A lone tyrosine stands among the leucines, serines and lysines of a binding site built from β-strands and their neighboring loops. The site belongs to a T9SS type A sorting domain-containing protein from Flavobacterium hydrocarbonoxydans, and the binder is a 68-residue helical miniprotein. Every structure and binding effect described here is predicted by computation, not measured.

Target sequence: MTTKDGQVLQTCNTQLTLKSSYEAKLYPNPVQPGQTITVEADFPAEELETLQISIYSLSGKLIKTLKTSTSKTEIALPQATEGSTYLVLLQTANIKKSLKVIVNK

Starting binder: MKAEEVLKLIKEVKAKLKAKGLTKKELAKMFQKMADYHLENQDELSEEETDAFFEARKAHAKAVDELS

Predicted complex (target, then binder):
Amino acid sequence: MTTKDGQVLQTCNTQLTLKSSYEAKLYPNPVQPGQTITVEADFPAEELETLQISIYSLSGKLIKTLKTSTSKTEIALPQATEGSTYLVLLQTANIKKSLKVIVNK
Amino acid sequence: MKAEEVLKLIKEVKAKLKAKGLTKKELAKMFQKMADYHLENQDELSEEETDAFFEARKAHAKAVDELS
Repeated sequence: MTTKDGQVLQTCNTQLTLKSSYEAKLYPNPVQPGQTITVEADFPAEELETLQISIYSLSGKLIKTLKTSTSKTEIALPQATEGSTYLVLLQTANIKKSLKVIVNK
Repeated sequence: MKAEEVLKLIKEVKAKLKAKGLTKKELAKMFQKMADYHLENQDELSEEETDAFFEARKAHAKAVDELS
């Protein structure tokens, strides 16, 4: 903290945190039936260029797959009148993350 | 250890599909198990373990399609 090079250490820690935390989230979660979700990927721009998002039901059915190059992607889930949980997989060249979304009844 | 469990699940699914013994409910249970595992542990998994989970996902979805 007292050294100017402390920012270099924070930069290294920030990169380690970004790698370990390459944060992805989605909202709203839970989401109401018929509404879209937003998948937010806090990834480097180069990784976003290859971002593929795949959504599976917990029964193992692939619901949707799409490619995007943006950090925020709006996705329409199929109609879900029965509260459901979906697995949302984010995949780039070097980043793979899983998210869970709950659709209200 | 953890990647070995995911790869083991992939082998079990493939073997049961060849025998035609798996139902959609059994596949769903196996899928949920793998999904819960990854959701709970992904920050602790290596890239190799994470890749194995994603490959298992693709193989599992393919198996579900073949039962349809």

The binder presents helices 2 and 3 to the site. Each variant is compared with the template, the best design up to that point.

## Variant 1: His38→Phe

At first pass, His38→Phe is predicted to hurt binding badly. In helix 2, His38 hydrogen-bonds to the target's Ser98. Phenylalanine has no polar atom in its side chain to do this, and the variant finds no reliable pose.

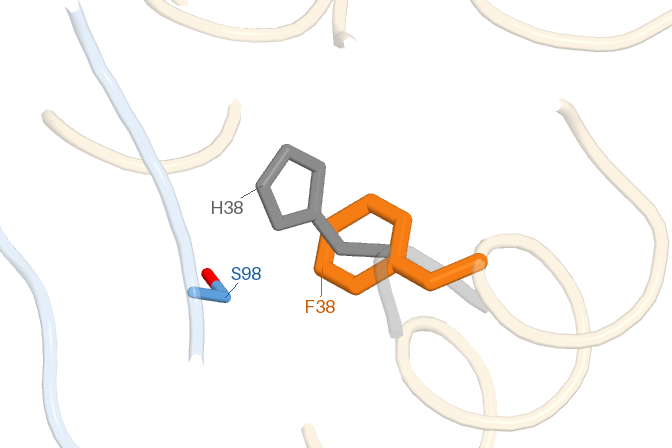
His38→Phe overlaid on the template's pose near Ser98, with the old side chain gray, the new one orange and target residues blue. In every panel, a dashed line is a polar contact in that particular model; a bond that most other predictions lack is treated as absent in the text.

## Variant 2: His38→Leu

The predicted effect of His38→Leu on affinity is detrimental. The setback is smaller, but placement is again uncertain. Since aromatic and aliphatic replacements both suffer, the target's Ser98 probably favors a polar partner.

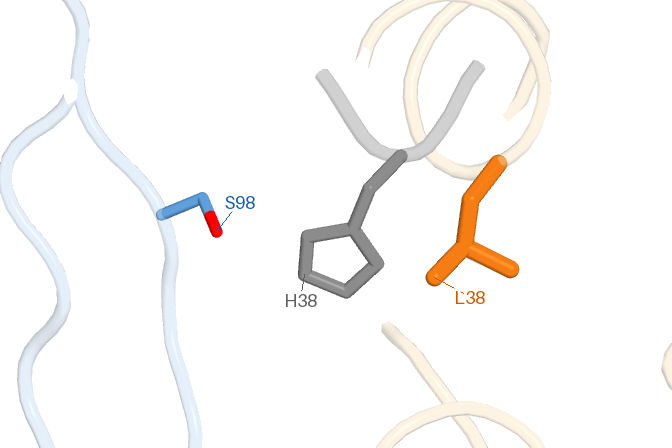
His38→Leu overlaid on the template's pose beside the target's Ser98.

## Variant 3: Arg57→Met

Placed in the template, Arg57→Met appears favorable to predicted binding. In helix 3, arginine lies against the target's Tyr56 and Leu89, whereas methionine only grazes Leu87 and Leu89. The benefit may come from removing a charge from a nonpolar patch. Binder Phe31 also reaches target Ser59, and binder Gln42 adds a hydrogen bond to Ser98. This variant becomes the template.

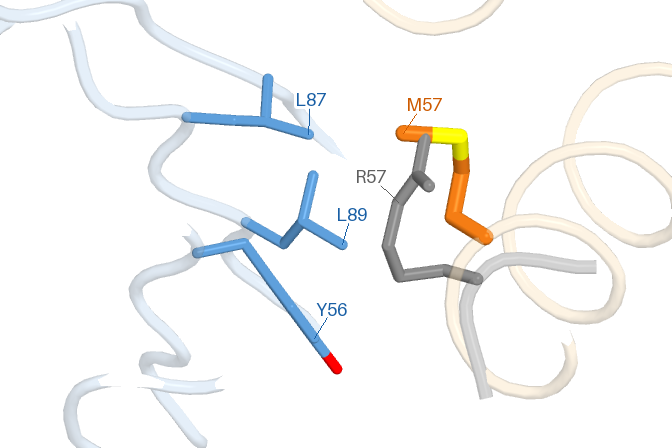
Arg57→Met with the target's Tyr56, Leu87 and Leu89.

## Variant 4: Lys20→Gly/Ala28→Glu/Thr50→Asn

With Lys20→Gly/Ala28→Glu/Thr50→Asn applied, binding is expected to be enhanced. Asn50 in helix 3 hydrogen-bonds to the backbone of target Lys96, where threonine merely packed, and binder Asp51 now packs against that lysine. Glu28 in helix 2 touches target Ser59 as alanine did, while loop position 20 makes no lasting contact. Credit cannot be divided, and all three are carried forward.

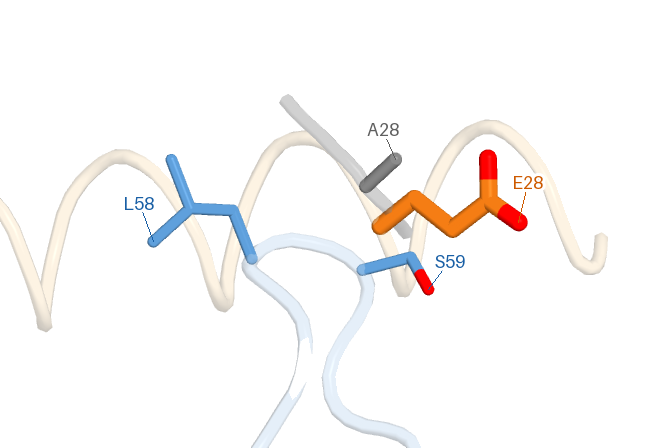
Ala28→Glu beside the target's Leu58 and Ser59.

## Variant 5: Leu39→Lys/Gln42→His

On a first reading, Leu39→Lys/Gln42→His greatly weakens predicted binding. Leu39 in helix 2 spans the target's Leu87, Ser98, Leu99 and Lys100. Lysine makes a backbone hydrogen bond to Ser98 but abandons the leucines and sits against Lys100, a like charge. His42 trades glutamine's hydrogen bonding with Ser98 for packing on Lys97. Either change could be costly.

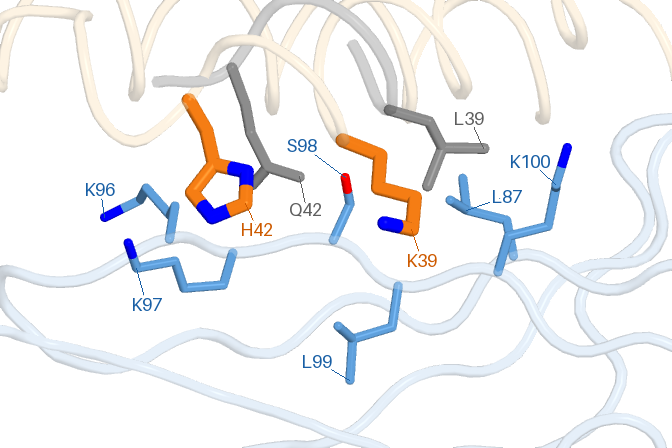
Leu39→Lys/Gln42→His with the target's Leu87 and Lys96 through Lys100.

## Variant 6: Phe54→Met/Val64→Phe

For Phe54→Met/Val64→Phe, the computed effect on affinity is harmful. The Phe54 ring in helix 3 covers the target's Leu89, Gln91, Lys96 and Lys97, but methionine retains only Leu89 and Lys96. Farther along the helix, Phe64 meets target Ser59 and Lys61 in place of Gly60. Binder Asn50 and Gln42 also lose hydrogen bonding, suggesting a looser fit.

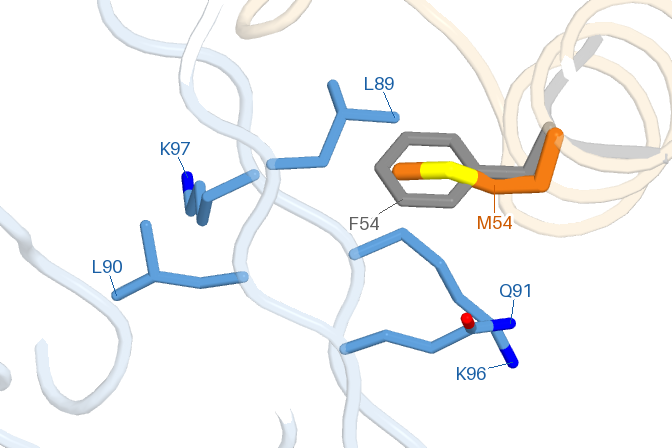
Phe54→Met near the target's Leu89, Gln91, Lys96 and Lys97.

## Variant 7: Lys24→Leu/Glu55→Asp

In the template, Lys24→Leu/Glu55→Asp seems to favor modelled binding. Glu55 in helix 3 has no stable partner, whereas the shorter aspartate forms a salt bridge with target Lys96, a plausible source of the gain. Position 24 in helix 2 stays off the interface, and binder Ala61 gains contact with target Gly60. Both substitutions are kept.

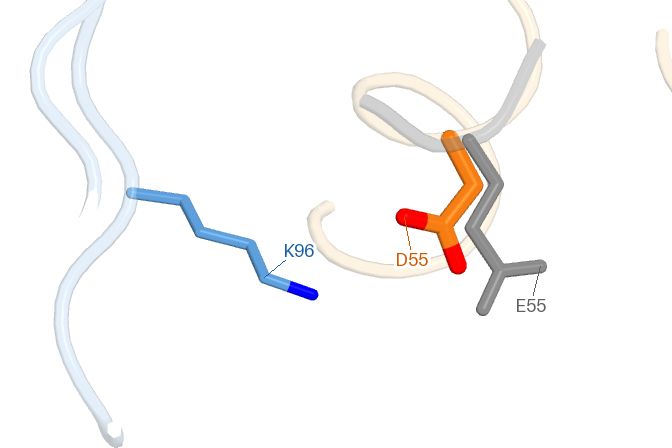
Glu55→Asp beside the target's Lys96.

## Variant 8: Lys8→Ala/Lys58→Glu

With Lys8→Ala/Lys58→Glu in place, predicted binding is reduced. The binder's Lys58 in helix 3 hydrogen-bonds to target Gln91, while glutamate here only brushes Gln91 and Tyr56. Binder Gln32 also loses its backbone hydrogen bond to target Leu58. Position 8 in helix 1 makes no lasting contact, though an indirect effect remains possible.

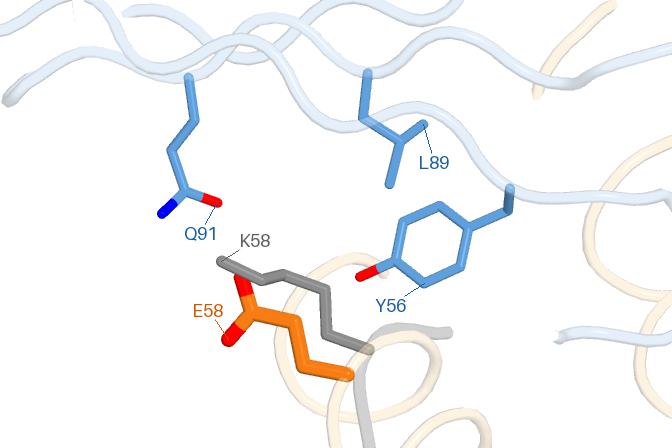
Lys58→Glu with the target's Tyr56, Leu89 and Gln91.

## Variant 9: Asn50→Gln/Phe54→Trp

At first glance, Asn50→Gln/Phe54→Trp is expected to hurt binding severely. Gln50 preserves the hydrogen bond to target Lys96, and Trp54 keeps phenylalanine's partners while adding a hydrogen bond to Gln91. Yet binder Ala35, Asp51 and Ala61 lose packing on target Leu87, Lys96 and Gly60, respectively. The larger side chains may prop the helices away from the surface.

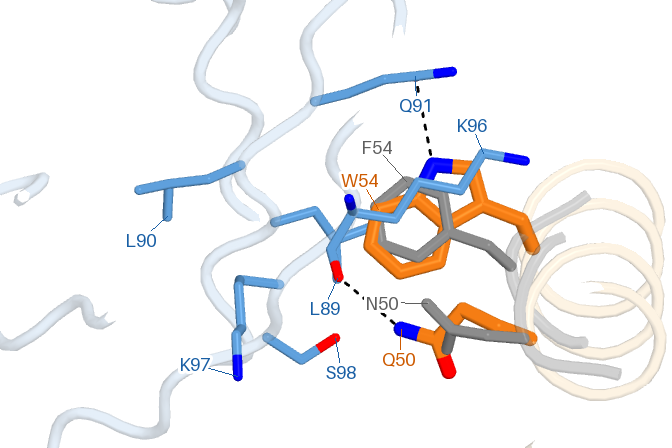
Asn50→Gln/Phe54→Trp with the target's Leu89 through Gln91 and Lys96 through Ser98.

## Variant 10: Glu28→Asp/Ala35→Met

The modelled effect of Glu28→Asp/Ala35→Met on affinity is unfavorable. Asp28 still touches target Ser59, and Met35 in helix 2 reaches Leu58 as well as alanine's partner, Leu87. However, binder Gln32 loses both its packing and its backbone hydrogen bond with Leu58. Methionine may crowd a spot where alanine allows close approach.

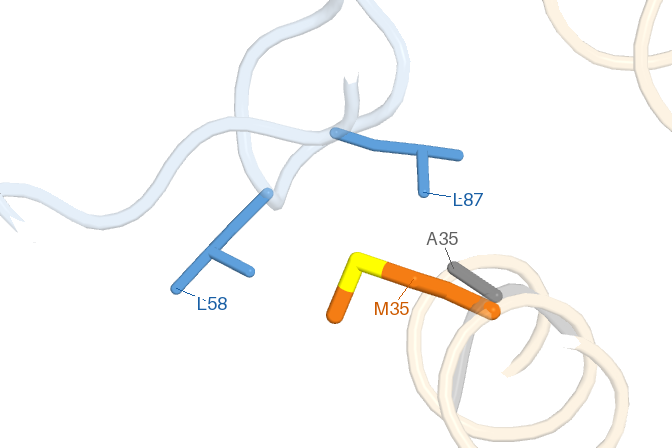
Ala35→Met beside the target's Leu58 and Leu87.

## Variant 11: Phe31→Thr/His38→Gln

Introduced into the template, Phe31→Thr/His38→Gln appears highly unfavorable to computed binding. Phe31 in helix 2 bridges the target's Tyr56, Leu87 and the loop from Leu58 to Gly60, but threonine reaches only the loop. Binder Gln32, Gln42 and Asn50 also lose hydrogen bonds. Gln38 preserves the bond to target Ser98, so the missing ring is the likelier cause.

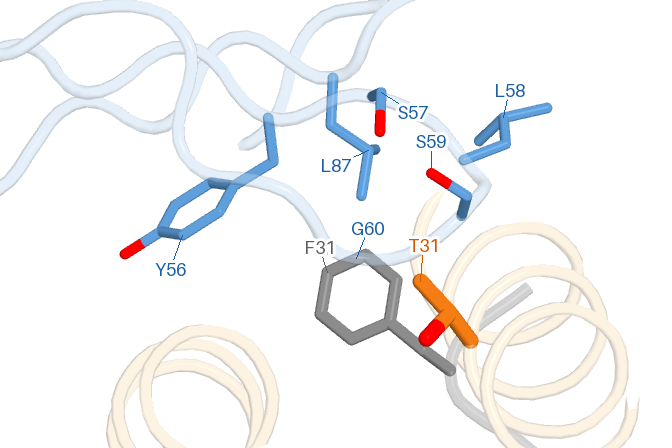
Phe31→Thr with the target's Tyr56 through Gly60 and Leu87.

## Variant 12: Gln42→Tyr/Ala61→Thr

With Gln42→Tyr/Ala61→Thr applied, binding is expected to fall sharply. Tyr42 packs on target Ser98 and Leu99 without glutamine's hydrogen bonds. Thr61 in helix 3 hydrogen-bonds to target Tyr56, where alanine packed against that ring and Gly60. The binder shifts, perhaps to accommodate the added bulk, and its Phe31 and Ala35 leave target Leu87.

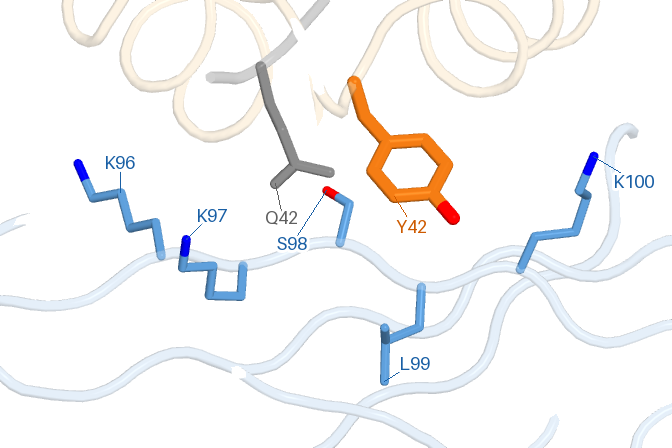
Gln42→Tyr along the target's Lys96 through Lys100.

## Variant 13: Phe31→Leu/Gln32→Asn/Gln42→Tyr/Phe54→Asn

On first inspection, Phe31→Leu/Gln32→Asn/Gln42→Tyr/Phe54→Asn does great harm to predicted binding. No dependable pose emerges. The binder gives up both broadly packed phenylalanines along with the glutamines that meet target Leu58 and Ser98, so no single loss can be blamed.

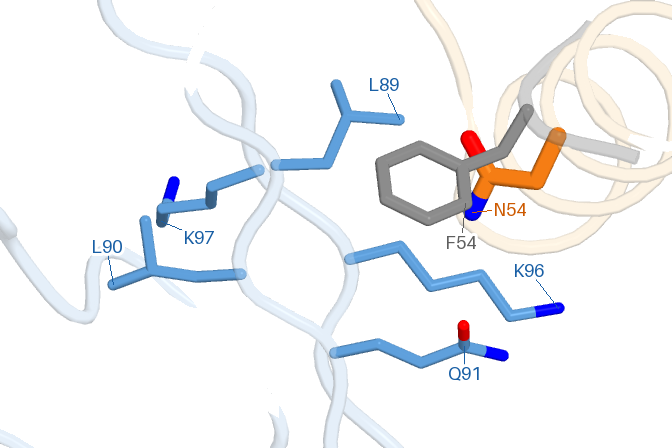
Phe54→Asn overlaid on the template's pose near the target's Leu89, Gln91, Lys96 and Lys97.

## Variant 14: Met1→Ser/Val6→Ala

The expected effect of Met1→Ser/Val6→Ala on affinity is beneficial. Neither the binder's N-terminus nor position 6 in helix 1 steadily touches the target, and binder Asn50 actually loses its hydrogen bond to target Lys96. The contacts leave this gain unexplained. Both substitutions enter the template.

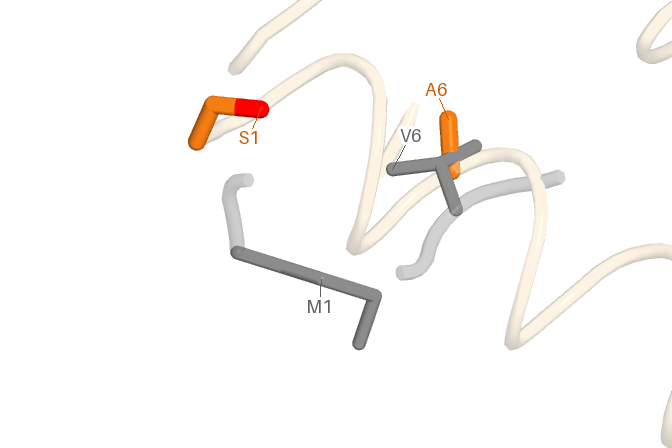
Met1→Ser/Val6→Ala, with the earlier binder overlaid on the new pose and no target residue close enough to draw.

## Variant 15: Leu9→Phe/Phe53→Trp/Lys58→Glu

It seems that Leu9→Phe/Phe53→Trp/Lys58→Glu is strongly unfavorable to predicted binding. The variant cannot be placed with confidence. Leu9 in helix 1 and Phe53 in helix 3 have no steady target partners, so enlarging them may disturb the binder's own packing. The fate of position 58's hydrogen bond to target Gln91 is unknown.

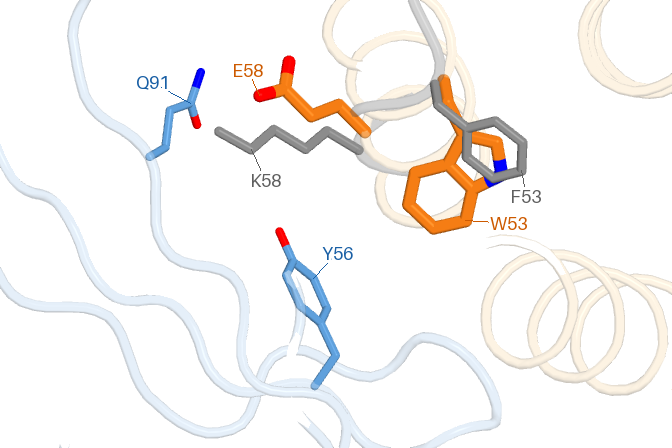
Phe53→Trp/Lys58→Glu overlaid on the template's pose near the target's Tyr56 and Gln91.

## Variant 16: Glu47→Asp/Lys58→Glu

With Glu47→Asp/Lys58→Glu applied, predicted binding is roughly maintained. In helix 3, Glu47 only skims target Asn94, whereas aspartate packs on Lys19 and hydrogen-bonds to Ser20. Glu58 keeps the hydrogen bond to target Gln91, whose amide can partner either charge. Binder Gln32 loses its hold on target Leu58, possibly offsetting the new contacts. The template is unchanged.

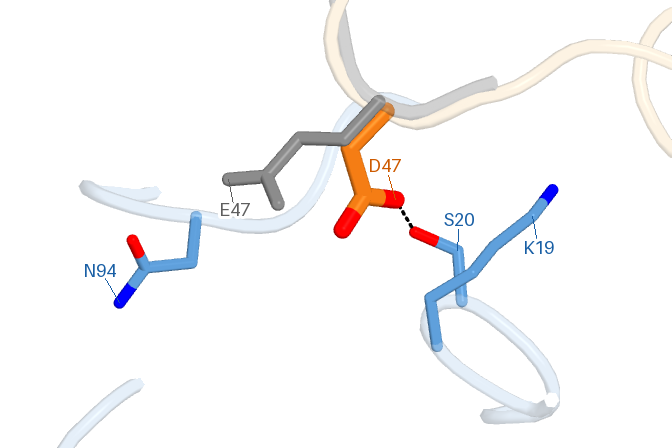
Glu47→Asp with the target's Lys19, Ser20 and Asn94.

## Variant 17: Leu27→Tyr/Glu47→Asp/Lys58→Glu/His60→Asn

At first pass, Leu27→Tyr/Glu47→Asp/Lys58→Glu/His60→Asn is predicted to help binding. Asp47 packs on target Ser20 and hydrogen-bonds to its backbone, Glu58 bonds to Gln91, and binder Gln32 stays on target Leu58. Tyr27 in helix 2 and Asn60 in helix 3 make no lasting target contact. They alone distinguish this variant from the previous one, so together they probably act indirectly. All four are retained.

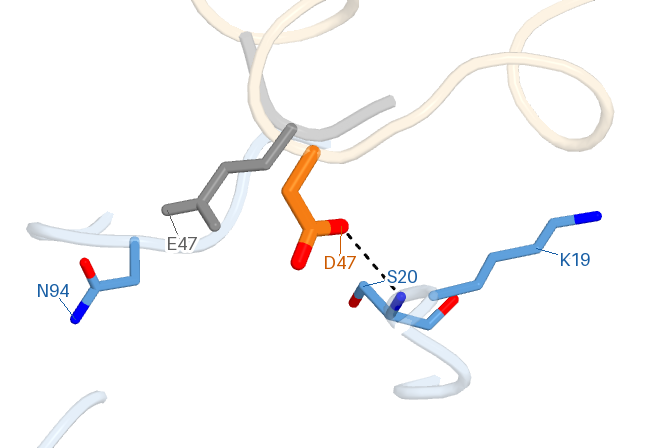
Glu47→Asp near the target's Lys19, Ser20 and Asn94.

## What the target wants

Variant 17 is the best design overall, with a confidently modelled interface and predicted binding far better than the starting binder's.

Final binder: SKAEEALKLIKEVKAKLKAGGLTLKEYEKMFQKMADYHLENQDELSDEENDAFFDAMEANAKAVDELS

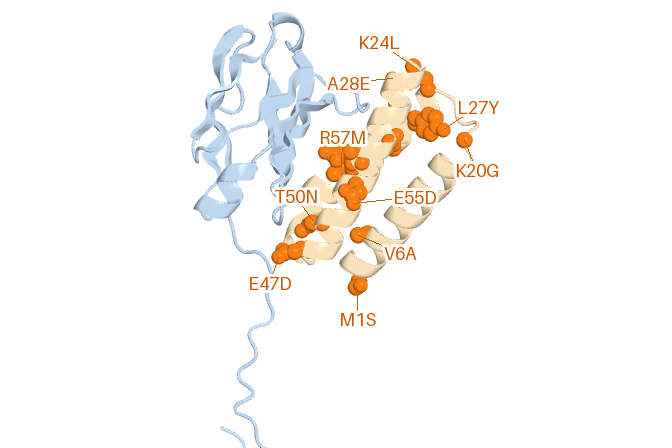
The final complex, with the target pale blue, the binder pale orange and side chains that differ from the start as orange spheres.

The predictions favor a nonpolar center. Binder Phe31 covers the target's Tyr56, Leu87 and adjacent loop, Leu39 spans Leu87 and Leu99, and Phe54 and the uncharged Met57 cover Leu89. Small side chains at binder positions 35, 61 and 64 appear to let the helices lie close, with Gln32 bonding backbone to backbone with target Leu58.

Around this center, the models favor polar partners: His38 and Gln42 for target Ser98, Asp51 for Lys96, Asp47 for Ser20, and a hydrogen-bonding residue at binder position 58 for Gln91. The earlier links from Asn50 and Asp55 to Lys96 do not persist in the final complex.

The clearest things to avoid are nonpolar replacements for His38 and a return to arginine at position 57. Evidence from combined substitutions also argues against shrinking either interface phenylalanine, enlarging Phe54, charging position 39, putting a ring at 42 or adding bulk at the close-fitting positions. A new local contact is seldom predicted to pay when it costs the fit elsewhere.